The surface that the binder covers on the universal stress protein UspA from Coriobacteriia consists of strand residues near the end of the chain, together with neighboring loops and helices. The binder is a minibinder of 84 residues.

Target sequence, which may be one domain of the protein: MLYDNIMVPFDGSDSAAAALAEAIRFAKDDPGLTLRIVQIINTEDMVIAKLKSEGPVDTAVPEGMREAFEEVTALASERLHEQIDEMLAGLMNKIVIELLEETNPGSQIVSYAHENNCDLIIMGSRGLGALRGILGSVSNYVLREANVPVLVVKAAE

Starting binder sequence: GKRFENAALDADGELIVTLFEDDDDDDDDDDDNYLNYYLTPDGEYYVADPDDDEATPVTPDDEVLAAFAAAREKFQKDGLYDLV

All structures and effects on binding here are computed predictions, and none is measured. Each step makes one substitution in the best design so far, which is initially the starting binder.

The first step puts glutamine in place of Phe75, in the binder's helix. The starting design has no reliable placement on the target, so no contacts can be assigned to this phenylalanine. Swapped into the best design so far, glutamine is predicted to impair binding. The placement stays uncertain, leaving no contacts to explain the loss, and Phe75 is kept.

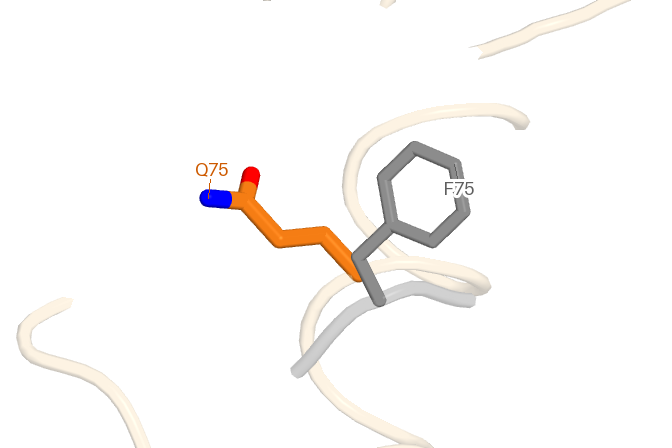
Glutamine in place of Phe75, with the old binder overlaid on the new pose; close-ups show the old side chain in gray, the new in orange and target residues in blue, though none is near enough here. Here and below, any dashes link polar atoms that lie close in one sampled model; the description keeps to bonds found in a majority of the models.

Next comes tyrosine in place of Ala8, a residue of the binder's first strand whose partners are unknown. The prediction suggests that tyrosine may make the binder less potent than the best design so far. The variant has no dependable pose from which to read a cause, and alanine stays.

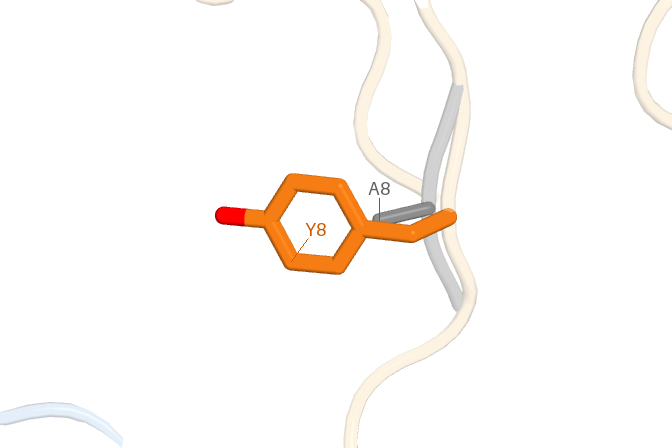
Tyrosine in place of Ala8, with the old binder overlaid on the new pose and no target residue in range.

Leucine goes in place of Pro50, a binder loop residue with no established contacts. In silico, this should leave affinity about the same. The added hydrophobic side chain does not settle the binder onto the target and is not carried forward.

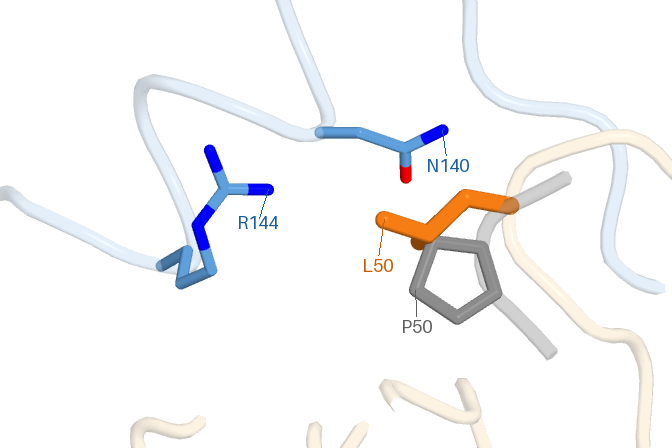
Leucine in place of Pro50, with target Asn140 and Arg144.

At the same loop position, still without known partners, the next step tries aspartate in place of Pro50. According to the prediction, this variant binds much like the best design so far. Neither a hydrophobic nor an acidic replacement yields a trustworthy pose, and proline remains.

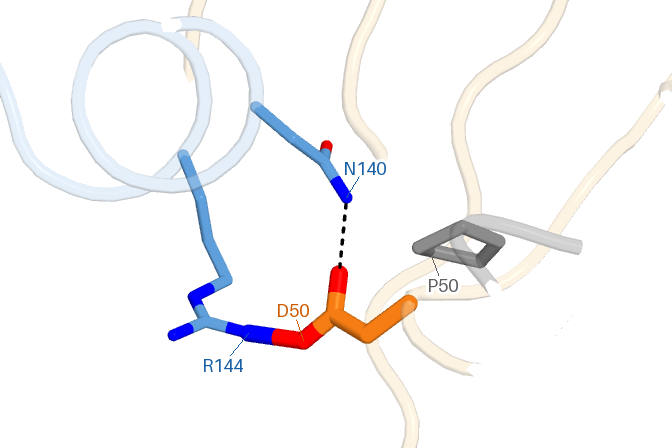
Aspartate in place of Pro50, with target Asn140 and Arg144.

Isoleucine in place of Asp12 removes a charge from a binder loop whose contacts are also undefined. Introduced into the best design so far, it weakens computed binding. With the placement still unresolved, the reason is unclear, and Asp12 is retained.

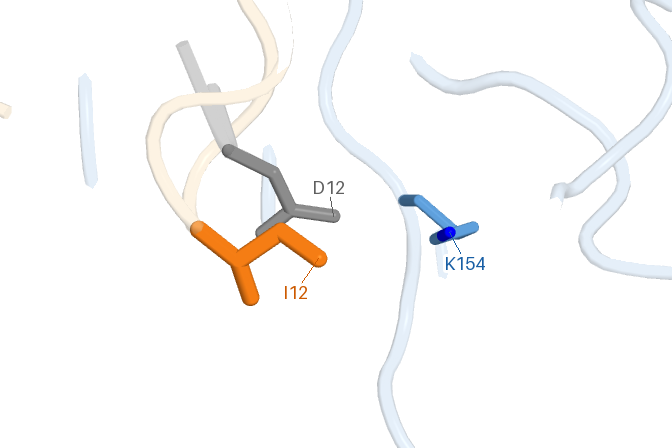
Isoleucine in place of Asp12, with target Lys154.

Valine in place of Asp52 removes another binder loop charge with no assignable partner. Valine may leave the modelled binder about as potent as the best design so far. No definite binding mode emerges, and the substitution is set aside.

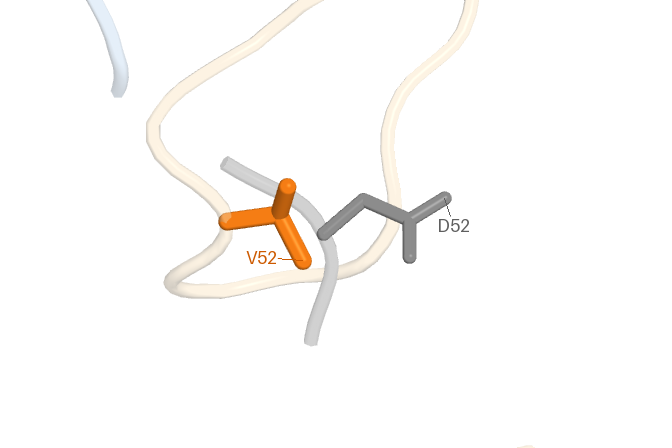
Valine in place of Asp52, with no target residue close enough to draw.

The next step puts tyrosine in place of Asp10, in the binder's first strand, where the aspartate has no established contacts. In silico, this should raise affinity greatly. The binder now takes a well-defined pose, in which Tyr10 hydrogen-bonds to the backbone of target Gly133 and rests against target Gly133, Val152 and Lys154. The ring probably covers nonpolar surface that suits a charged aspartate poorly, while the hydroxyl finds a backbone partner. This becomes the best design so far.

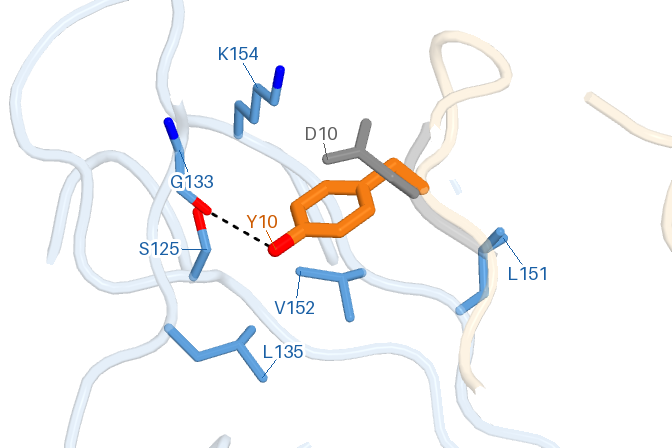
Tyrosine in place of Asp10, with target Ser125, Gly133, Leu135, Leu151, Val152 and Lys154.

Tryptophan in place of Tyr10 then changes the ring that lies against target Gly133, Val152 and Lys154. According to the prediction, this variant binds far worse than the best design so far. The defined pose disappears, so an aromatic ring alone seems insufficient. The larger indole may not fit, and it lacks tyrosine's hydroxyl. Tyr10 stays.

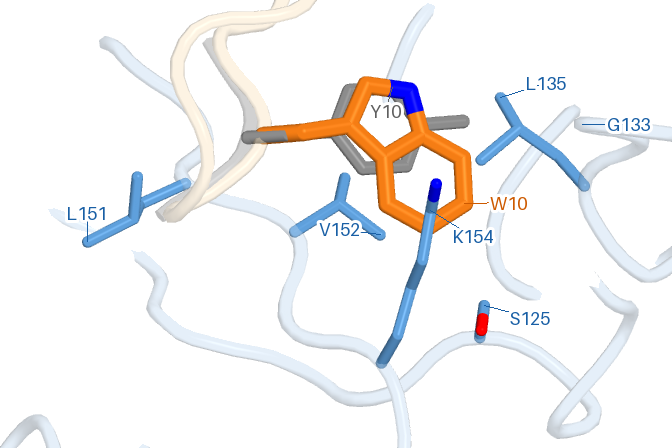
Tryptophan in place of Tyr10, with target residues including Gly133, Val152 and Lys154.

On the same binder strand, phenylalanine goes in place of Ala8, which now touches target Val150. Swapped into the best design so far, it sharply impairs predicted binding. The binder can no longer be placed reliably, perhaps because a ring needs more room than this spot offers. The substitution is dropped.

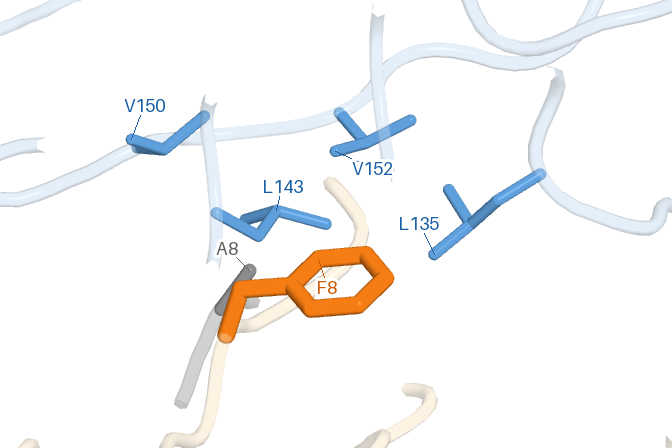
Phenylalanine in place of Ala8, with target Leu135, Leu143, Val150 and Val152.

Leucine in place of Ala8 exchanges the methyl group against target Val150 for a branched aliphatic side chain. By the computation, leucine may render the binder far less potent than the best design so far. The pose again becomes uncertain. Tyrosine, phenylalanine and leucine all fare worse here, which suggests a limit on size, and alanine is kept.

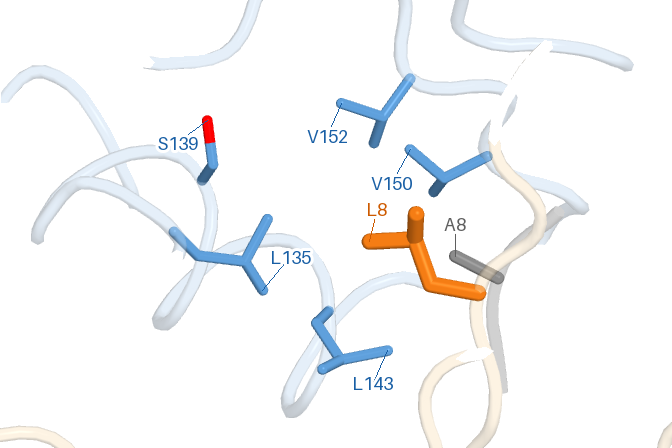
Leucine in place of Ala8, with target Leu135, Ser139, Leu143, Val150 and Val152.

Next is glycine in place of Ala11, a binder loop residue whose backbone hydrogen-bonds to that of target Val152. In silico, this should lower affinity greatly. No dependable pose remains. Glycine can make the same backbone bond in principle, so its extra flexibility or the missing methyl group may be responsible. Ala11 is retained.

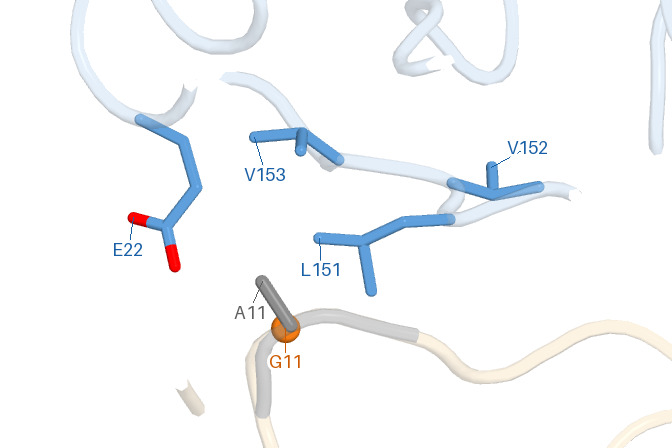
Glycine in place of Ala11, with target Glu22, Leu151, Val152 and Val153.

Arginine goes in place of Tyr46, which sits in the binder's fourth strand and has no lasting contact with the target. According to the prediction, the variant binds worse than the best design so far. Arginine finds no regular partner either, although binder Ala8 gains contact with target Leu143. These contacts do not explain the decline, and Tyr46 stays.

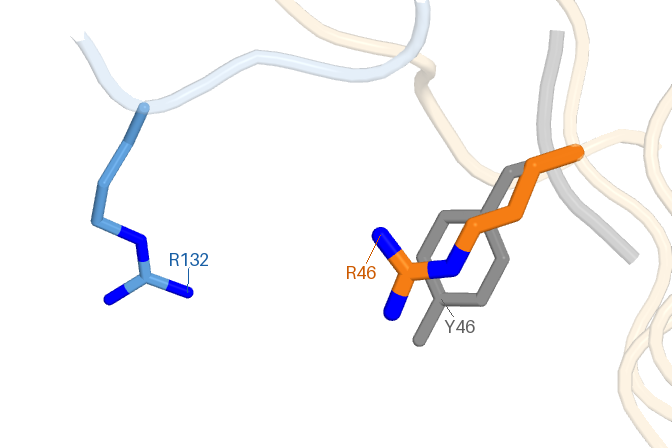
Arginine in place of Tyr46, with target Arg132.

Glutamate in place of Leu80 alters a binder loop residue that lies against target Tyr3 and Leu120. Placed in the best design so far, glutamate severely impairs modelled binding. The binder loses its defined placement, plausibly because a carboxylate is costly to bury against these largely nonpolar side chains. Leucine remains.

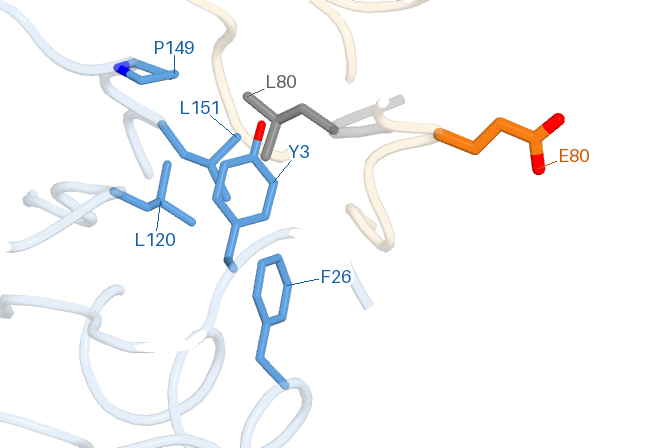
Glutamate in place of Leu80, with the variant overlaid on the earlier pose beside target Tyr3, Phe26, Leu120, Pro149 and Leu151.

Arginine in place of Asp49 reverses the charge of a binder loop residue that has no persistent target contact. Arginine may make the binder more potent than the best design so far, the prediction indicates. It has no steady partner itself, but the backbone of neighboring binder Pro50 gains a hydrogen bond to target Asn140. The benefit seems indirect, perhaps through a shift in this very acidic loop. Arg49 is carried forward with Tyr10.

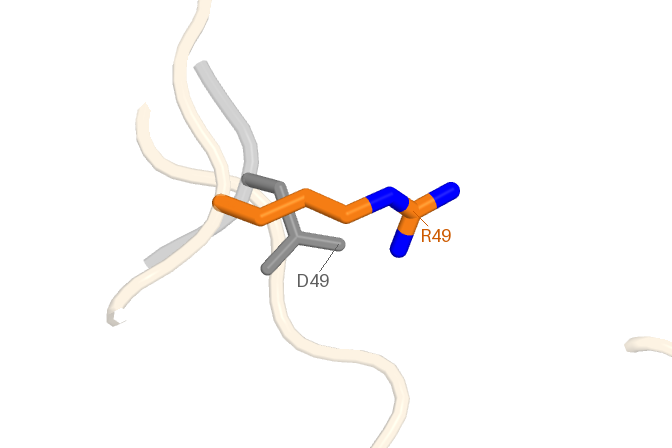
Arginine in place of Asp49, with no target residue close enough to draw.

The next substitution is phenylalanine in place of Asn6, a residue of the binder's first strand that hydrogen-bonds to the backbone of target Leu143 and Ala146. In silico, it should lower affinity by a wide margin. The ring leans on target Arg144 but cannot make those bonds.

Nearby contacts shift too. Binder Ala8 trades target Val150 for Leu143, and binder Tyr10 and Ala11 reach target Ser125 and Glu22, respectively. Binder Leu9 loses its backbone bond to target Val150, and binder Ile16 leaves target Leu143. The new packing apparently cannot repay the lost hydrogen bonds, and Asn6 is kept.

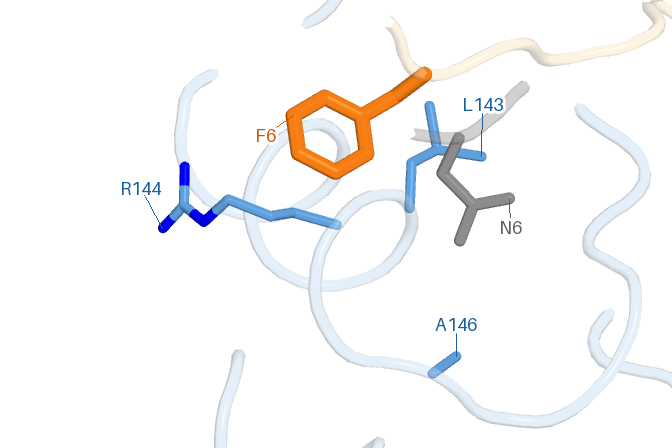
Phenylalanine in place of Asn6, with target Leu143, Arg144 and Ala146.

Serine goes in place of Leu15, a binder loop residue with no consistent target contact. According to the prediction, this variant binds far better than the best design so far. Serine only grazes target Lys154, but binder Ala8, Ala11 and Val17 gain packing against target Leu143, Glu22 and Leu135, respectively.

Meanwhile, binder Leu9 loses its backbone bond to target Val150, binder Glu14 its salt bridge to target Lys154, and binder Ile16 its contact with target Leu143. A small polar residue may let the loop and its flanking strands settle into a better overall fit, though no single contact can take the credit. Ser15 joins Tyr10 and Arg49.

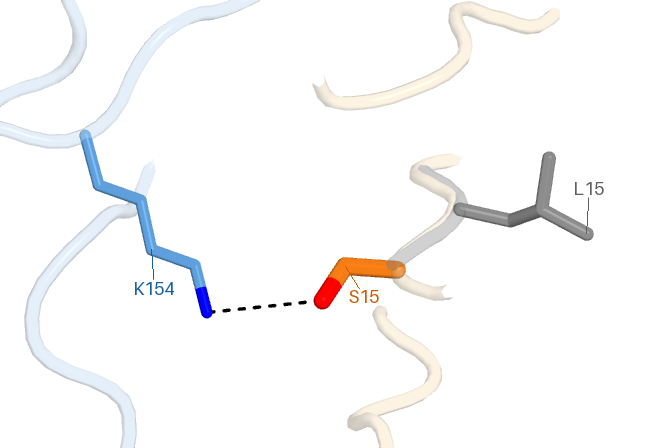
Serine in place of Leu15, with the old binder overlaid on the new pose beside target Lys154.

Methionine goes in place of binder Ala11, which now touches target Glu22 and Leu151 while keeping its backbone bond to target Val152. Swapped into the best design so far, methionine greatly impairs predicted binding. The pose is no longer reliable. Since glycine also fares poorly, this position probably needs a side chain that is small yet restrains the backbone. Alanine stays.

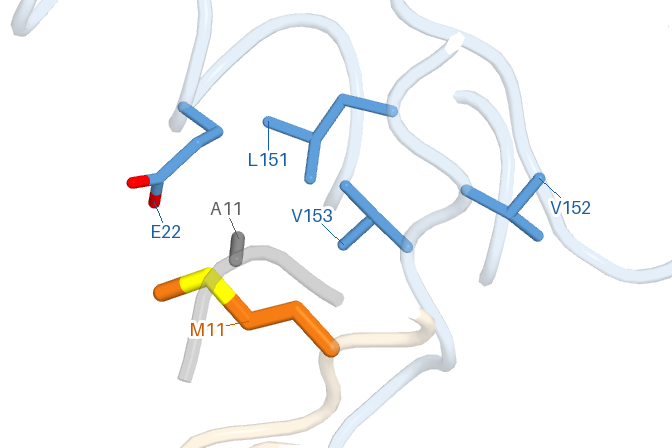
Methionine in place of Ala11, with target Glu22, Leu151, Val152 and Val153.

Glutamate in place of Asp53 lengthens a binder loop side chain that forms a salt bridge with target Arg126. In the model, glutamate may leave the binder about as potent as the best design so far. It gives up the salt bridge and only brushes target Gly127 and Ile134, which suggests that the bridge contributes little. Asp53 is retained.

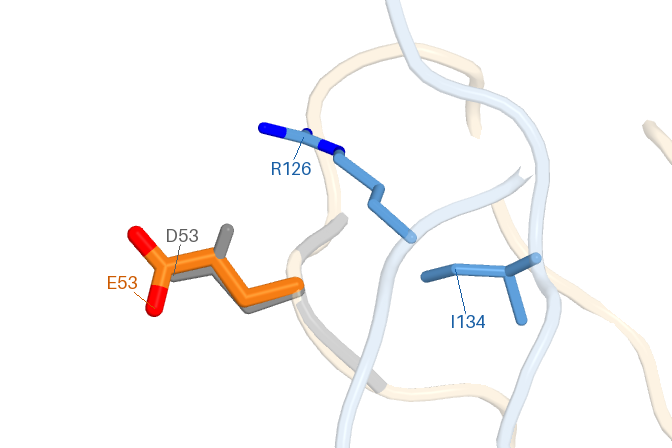
Glutamate in place of Asp53, with target Arg126 and Ile134.

The best design overall carries tyrosine in place of Asp10, serine in place of Leu15 and arginine in place of Asp49. It is predicted to bind far better than the starting binder, with a confidently modelled interface.

Final binder sequence: GKRFENAALYADGESIVTLFEDDDDDDDDDDDNYLNYYLTPDGEYYVARPDDDEATPVTPDDEVLAAFAAAREKFQKDGLYDLV

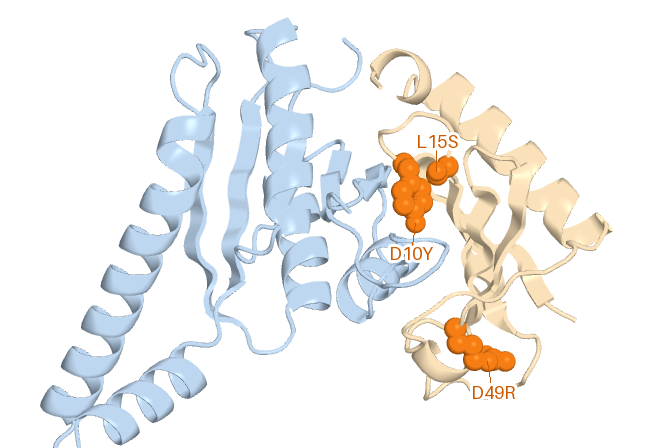
The whole final complex, with the target in pale blue, the binder in pale orange, and binder Tyr10, Ser15 and Arg49 as orange spheres.

The predictions favor a binder that lays a strand along target Val150 to Val152, with binder Leu9 and Ala11 making backbone hydrogen bonds to target Val152. Along this binder segment, they favor tyrosine at position 10 for packing and a bond to target Gly133, alanine at positions 8 and 11, and asparagine at position 6 to bond with the backbone of target Leu143. They also favor hydrophobic leucine at binder position 80, which ends up against target Tyr3 and Pro149. Serine at binder position 15 and arginine at 49 appear to help indirectly.

Other modelled contacts are untested by substitution. They include binder Val17 and Tyr38 with target Leu135, binder Leu19, Asp31 and Tyr34 with target Arg144, and binder Leu83 with target Met1, Tyr3 and Phe26.

On the binder, the predictions argue against bulk at positions 8 and 11, glycine at 11, tryptophan or aspartate at 10, phenylalanine at 6 and glutamate at 80. Isoleucine at 12, arginine at 46 and glutamine at 75 are also disfavored, for reasons the contacts do not reveal.